The target is an AAA ATPase AAA+ lid domain-containing protein from Pentapetalae.

Target sequence: MHSGRLDRKIEFPHPTKEAIAWILQIHSRKMNVHPDVNFEELGRSTDDFNGAQLKAVCAEVGMLALRRDASEENHEDFNEGIIQVQAKKKASLHYYA

Starting minibinder sequence: SMAEVREVMRELEKDLSPATIRRLVASIRRAQREGDVRLARVLIDILRYLAEEQDSEEIYELLREVQ

Computed backbone of the complex, before any changes:
Amino acid sequence: MHSGRLDRKIEFPHPTKEAIAWILQIHSRKMNVHPDVNFEELGRSTDDFNGAQLKAVCAEVGMLALRRDASEENHEDFNEGIIQVQAKKKASLHYYA
Amino acid sequence: SMAEVREVMRELEKDLSPATIRRLVASIRRAQREGDVRLARVLIDILRYLAEEQDSEEIYELLREVQ
């Protein structure tokens, strides 16, 4: 009983690509998103991401748009955010090695 | 149905309040009753993400009830 909470929190299976597309949209709910953003394609690009990684992507996308002084997040911001989160994941594994 | 999925997404995009979370749970239970396994799985994945993202004991309990 007690270990069930820890298992659900730590060993969470990653969402389906359809759920990922909607999760990314949920995090963008108060930001202006350019119509060129294809969330279905982004879901396919992140089908191995867990929830923490998806949240990190949205944080990176917001920062990228802010740095370029944009009023809208575009598809390139999302692609770059995904790359940044992937790079951080690889760097963390190096430290553990 | 896709219409139901779009409505749930609109609510979640606007507000992550406990009331909106309970609407998501209600949609999961409806999909299960209708035998729409694929829709139920997608909605459960979203609920699980929200439980982890908010680290909410209440959402984890709701998740357990529908799995």

The structures and binding effects described here are computed, and however plausible they seem, none has been measured.

What does R48F+D55R do to the starting design, where R48 on helix 3 rests against target F12 and loop residue D55 has no lasting contact? Predicted affinity is about the same, so the start remains the baseline. F48 only grazes target I10 and F12, R55 finds no partner, and binder D45 picks up contact with F12. The new ring apparently sits too loosely to improve on arginine.

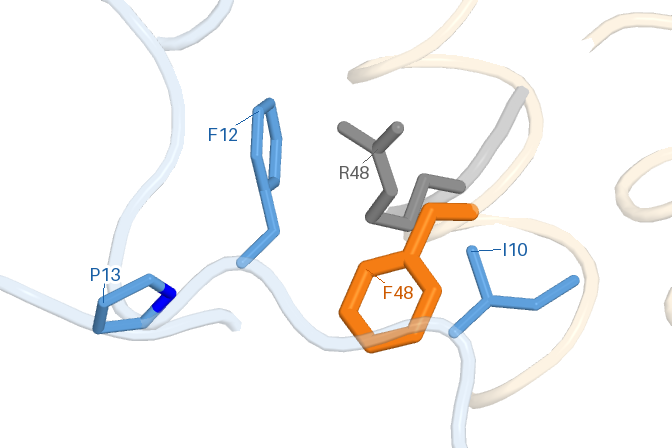
R48F is shown with the old side chain in gray, the new one in orange, and target I10, F12 and P13 in blue. Throughout, dashed lines are the polar contacts of just the one model drawn; a bond that most other predictions lack is treated as absent in the text.

On helix 3, I46 touches target A19 and W22, while Y49 meets target I23 and G51 and hydrogen-bonds to H27. How does I46A+Y49H fare? Predicted affinity is lower, and the pair is dropped. The binder has no reliable placement, so its new contacts are unknown, but shrinking both side chains probably removes useful packing.

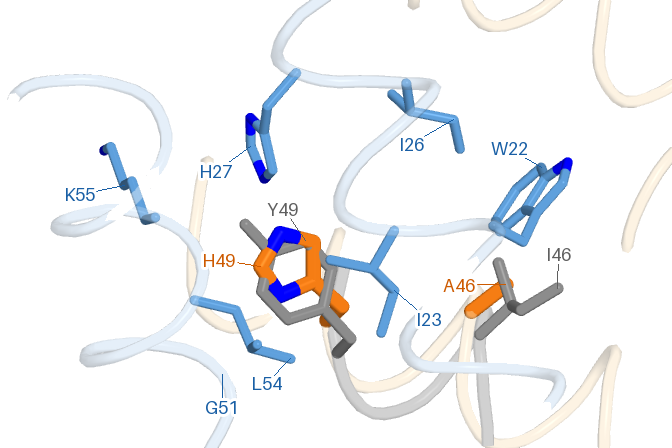
Y49H and I46A appear with target residues including W22, I23, H27 and G51.

What follows from M9D+L12I+E53L, when M9 and L12 on helix 1 touch target W22 and I26 respectively, and binder E53 meets target H27 and forms a salt bridge with K55? The step lowers predicted affinity and is not kept. No trustworthy complex emerges. A carboxylate beside tryptophan and the loss of a charge pair could each contribute.

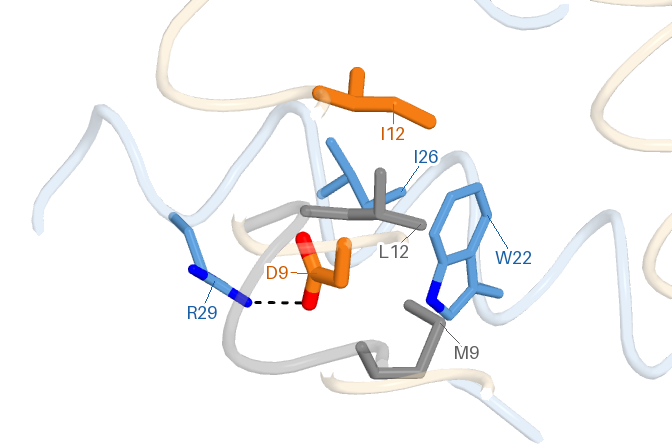
M9D and L12I are drawn near target W22, I26 and R29.

Binder E13, on helix 1, lies against target Q25 and I26. What happens with E13I alone? Predicted affinity is higher, and this design becomes the baseline. I13 keeps both contacts and also reaches target W22. A branched hydrocarbon likely suits the nonpolar surface of W22 and I26 better than a charged group that prefers water.

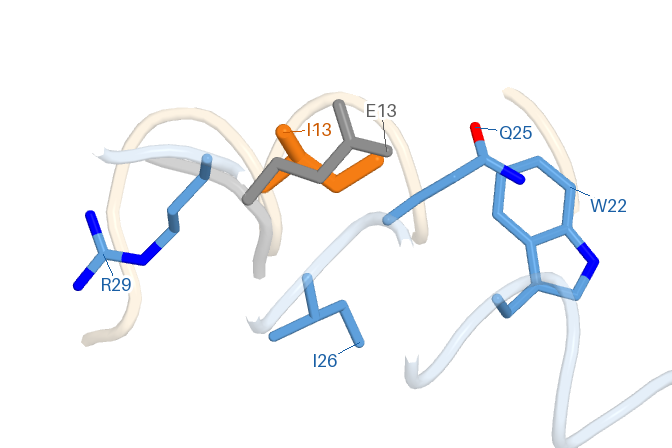
E13I is shown beside target W22, Q25, I26 and R29.

How does L16P+I46V compare, given that loop residue L16 only brushes target R29 and I46 covers target A19 and W22? There is little change in predicted affinity, and the baseline stands. P16 settles against R29, but V46 retains only A19. Binder M9 also loses target I26, and Y49 loses target G51, so gains and losses may cancel.

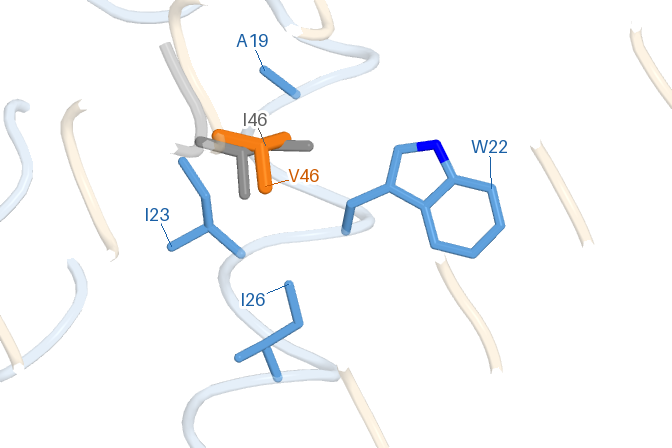
I46V appears with target A19, W22, I23 and I26.

Binder M9 now spans target W22 and I26, whereas Y60 on helix 4 makes no stable contact. What comes of M9A+Y60R? Predicted affinity is much lower, and both swaps are discarded. The binding arrangement becomes uncertain. Alanine probably leaves the nonpolar patch uncovered, although Y60R could also disturb the binder's own fold.

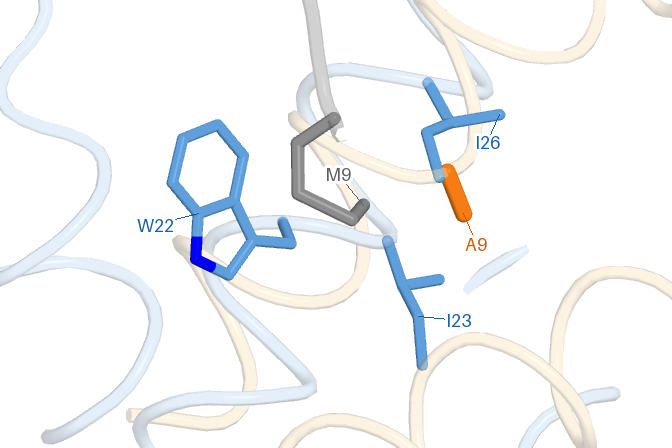
M9A is overlaid on the baseline's pose, with target W22, I23 and I26.

What does I46V do by itself, trimming the side chain that meets target A19 and W22? Predicted affinity holds roughly level, so I46 stays. V46 again touches only A19 and binder M9 loses target I26, while binder R38 gains a salt bridge to target E18. The extra carbon of isoleucine seems dispensable.

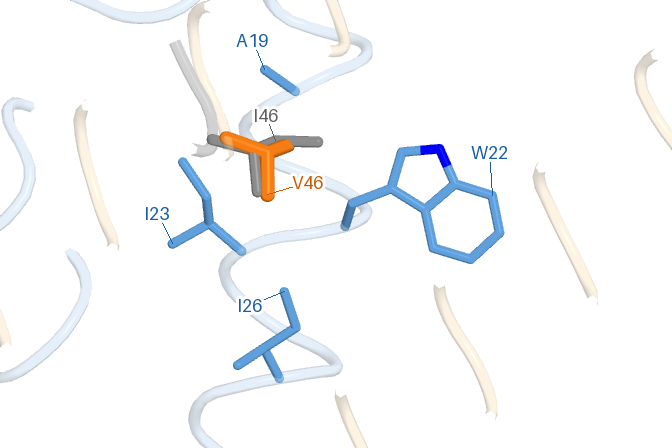
The single swap I46V is drawn among target A19, W22, I23 and I26.

In the baseline, L12 skims target R29, I13 contacts target W22, Q25 and I26, and L50 on helix 3 just reaches I26. Where does L12F+I13M+L50R lead? It gives much lower predicted affinity and is set aside. There is no dependable pose to inspect. A bulky ring and a new charge may disrupt the packing between the binder's helices, but no swap can be singled out.

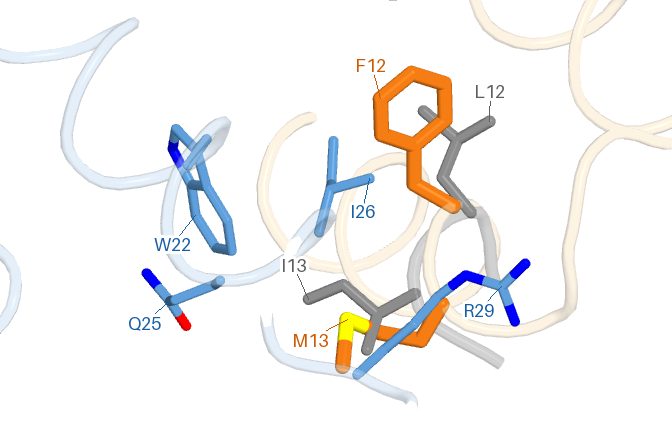
I13M and L12F are superimposed on the baseline's pose, near target W22, Q25, I26 and R29.

What about M9R+L16P+I46V, where M9 touches target W22 and I26, L16 brushes target R29, and I46 meets target A19 and W22? Predicted affinity is much higher, and all three swaps enter the baseline. R9 lies against W22, hydrogen-bonds to target Q25 and forms a salt bridge with target E40. P16 rests on R29, and V46 touches both A19 and W22. Binder V5, L12 and L43 also gather around W22, though I13 leaves it and binder R41 loses its packing on target T16.

Because L16P+I46V made little difference earlier, M9R accounts for the gain in this background. Arginine probably does two jobs, covering the tryptophan with its long stem while its charged tip reaches polar partners.

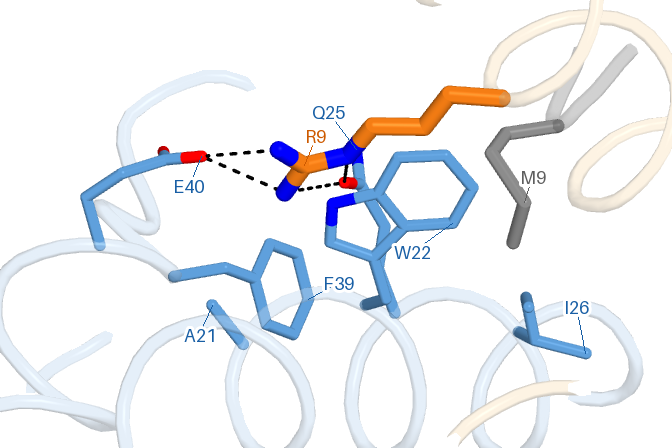
M9R is shown with target residues including W22, Q25, I26 and E40.

With R9 engaging target W22, Q25 and E40, I13 on target Q25 and I26, and P16 on target R29, what does R9A+I13A+P16L do? Much lower predicted affinity results, leaving the baseline in place. The binder cannot be positioned with confidence. The alanines likely strip helix 1 of much of its reach, including the link to E40.

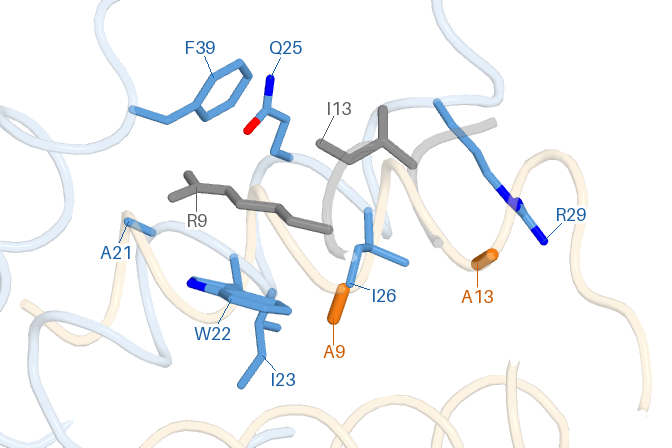
R9A and I13A are laid onto the baseline's pose, by target residues including W22, Q25 and I26.

On helix 3, V42 sits against target E18 and A19, and E53 now only grazes target H27, R29 and K55. What is the effect of V42T+E53D? The pair has higher predicted affinity and is carried forward. T42 keeps valine's contacts and hydrogen-bonds to target T16, while binder D45 gives up its bond to that side chain. D53 forms a salt bridge with K55. Binder R41 also bonds to the backbone of target H14, and Y49 gains target I26.

Threonine adds a hydroxyl to a valine-like shape, and the shorter aspartate may place its charge better. Either swap, or both, could explain the gain.

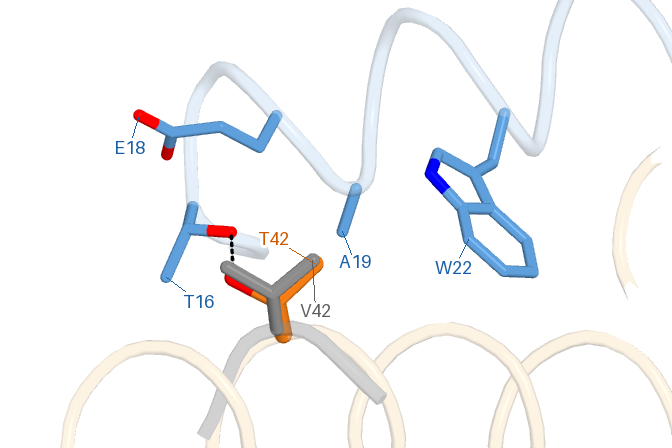
V42T appears beside target T16, E18, A19 and W22.

Binder R48 rests on target F12, Y49 contacts target I23, I26 and K55 and hydrogen-bonds to H27, and E52 skims target G51 and K55. How does R48E+Y49R+E52D turn out? Predicted affinity is far lower, and the swaps are rejected. The binder shifts, E48 and D52 hold no contact, and R49 touches only I23 and G51. The salt bridge to target E18 and the bond to target H14 also disappear. Losing tyrosine's ring and hydroxyl is a plausible cause, though it is not isolated.

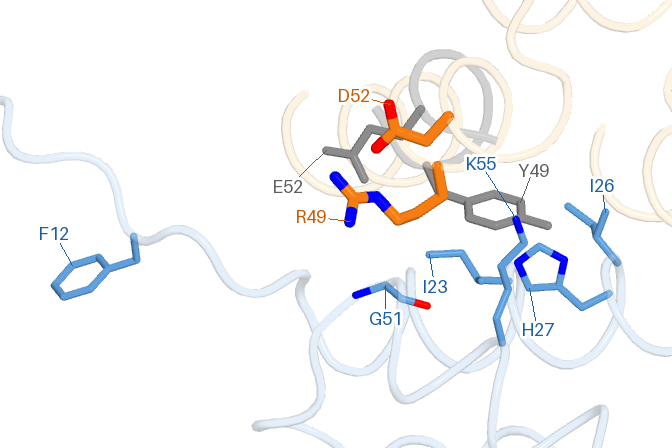
Y49R and E52D are drawn with target residues including I23, H27, G51 and K55.

What happens under R9W+T42I+E52T, which replaces the arginine on target W22, Q25 and E40, the threonine on target T16, E18 and A19, and the glutamate near target G51 and K55? This variant is far lower in predicted affinity and is not adopted. Its placement is unresolved. Tryptophan cannot form the salt bridge and isoleucine has no hydroxyl, so added nonpolar bulk seems a poor substitute for those polar links.

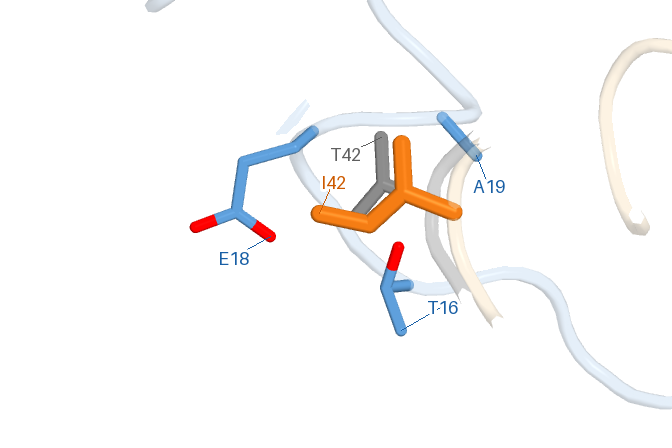
T42I is shown next to target T16, E18 and A19.

On helix 1, E4 has no regular partner and K14 brushes target R29, while R38 on helix 3 pairs with target E18. Does E4A+K14E+R38H alter the prediction? Predicted affinity is essentially unchanged, and the baseline is retained. A4 stays out of contact, E14 makes a backbone hydrogen bond to R29, and H38 touches target T16 and hydrogen-bonds to E18. These gains may be offset as binder I13 loses target I26 and binder D55 loses a salt bridge to target R8.

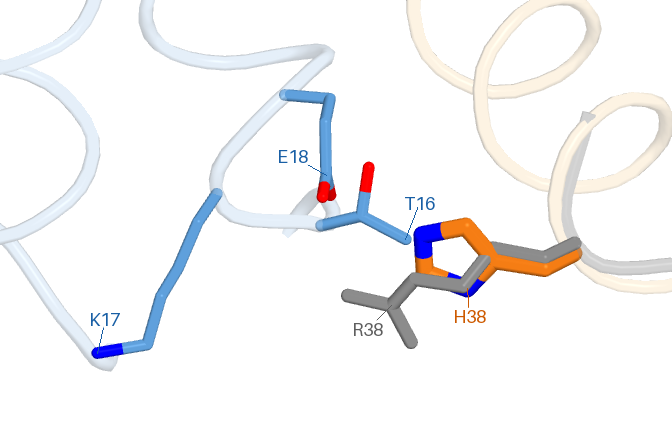
R38H appears with target T16, K17 and E18.

How does the design respond to R9I+D53Q, given R9's contacts with target W22, Q25 and E40 and D53's salt bridge to target K55? Predicted affinity ends up much lower, so neither swap stays. I9 keeps only W22, and Q53 hydrogen-bonds to target H27 instead of pairing with K55. Binder L12 also loses W22, and Y49 loses target I26. Removing the charge pairs probably costs more than the new bond returns.

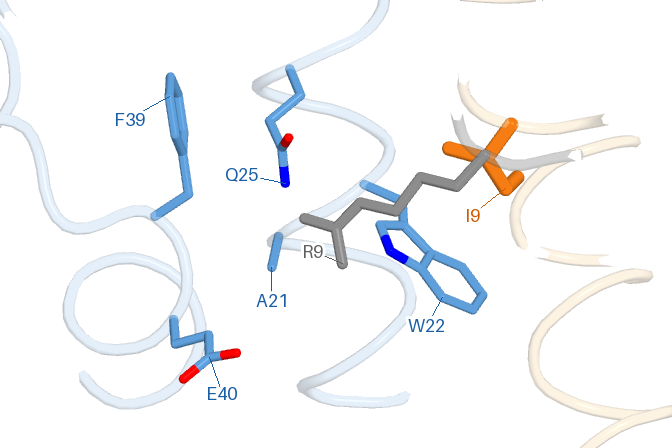
R9I is drawn among target A21, W22, Q25, F39 and E40.

Binder L12 touches target W22 and I26, L43 on helix 3 also meets W22, and R48 lies on target F12. What does L12I+L43Y+R48M bring? It makes predicted affinity much lower, and the baseline holds. Y43 and M48 keep their partners, but I12 retains only I26. Binder V5, I13 and Y49 lose packing on target W22, I26 and H27 respectively. The fit around W22 seems sensitive to shape, though the charge lost with R48M may matter too.

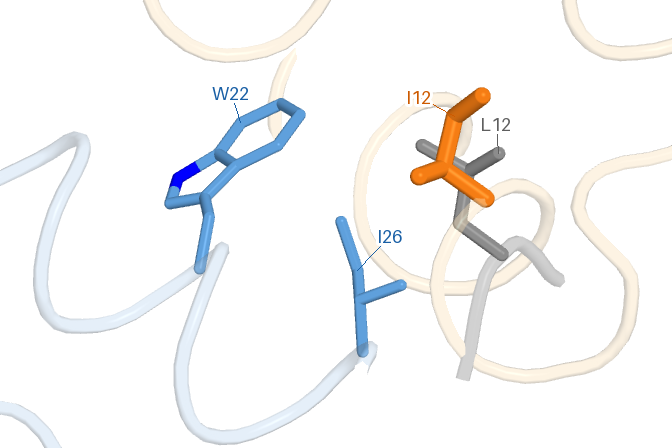
L12I is shown against target W22 and I26.

What results from restoring starting residues with R9M+P16L+T42V, when R9 engages target W22, Q25 and E40, P16 touches target R29, and T42 meets target T16, E18 and A19? Predicted affinity is far lower, and the reversal is not kept. M9, L16 and V42 still touch W22, R29, and E18 and A19 respectively, but the polar links from positions 9 and 42 are gone, and binder V5 and L12 leave W22. This suggests that nonpolar contact alone cannot replace those links.

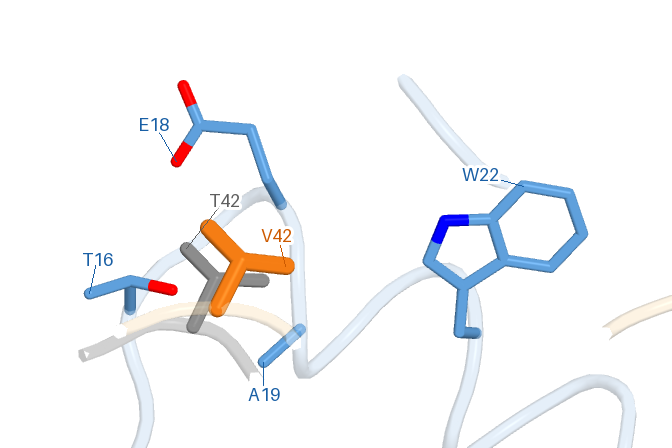
T42V appears near target T16, E18, A19 and W22.

The best design carries M9R+E13I+L16P+V42T+I46V+E53D, with a confidently modelled interface and much higher predicted affinity than the start.

Final sequence: SMAEVREVRRELIKDPSPATIRRLVASIRRAQREGDVRLARTLIDVLRYLAEDQDSEEIYELLREVQ

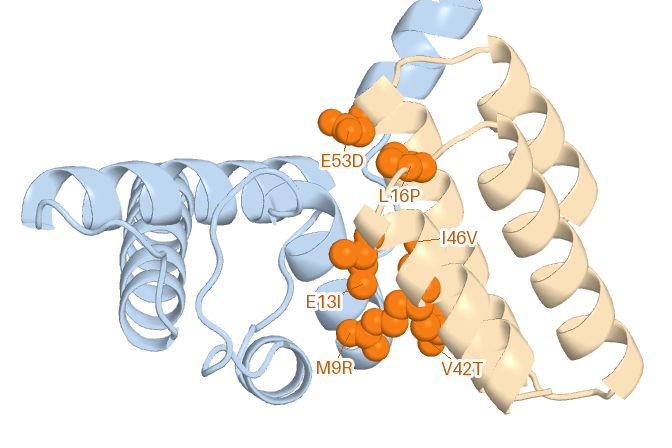
The whole final complex shows the target in pale blue, the binder in pale orange, and side chains that differ from the start as orange spheres.

The predictions favor a binder whose helices 1 and 3 cover target W22 and I26 with closely fitted nonpolar side chains, here V5, L12, I13, L43 and V46. The clearest individual preferences are isoleucine over glutamate at binder position 13, and arginine at 9, where it combines packing on W22 with polar links to target Q25 and E40.

With support only from combined swaps, they also favor a small hydroxyl side chain at 42 for target T16, tyrosine at 49 for target I23 and H27, and a short acid at 53 for target K55. Binder D45 bonds to the backbone of T16 but is never varied. Positions 16, 38 and 46 appear to tolerate some change.

The combinations to avoid, by these predictions, are those that cut interface residues back to alanine, remove the salt bridges to target E40 and K55, replace binder Y49, or reshape binder L12 and L43 around target W22.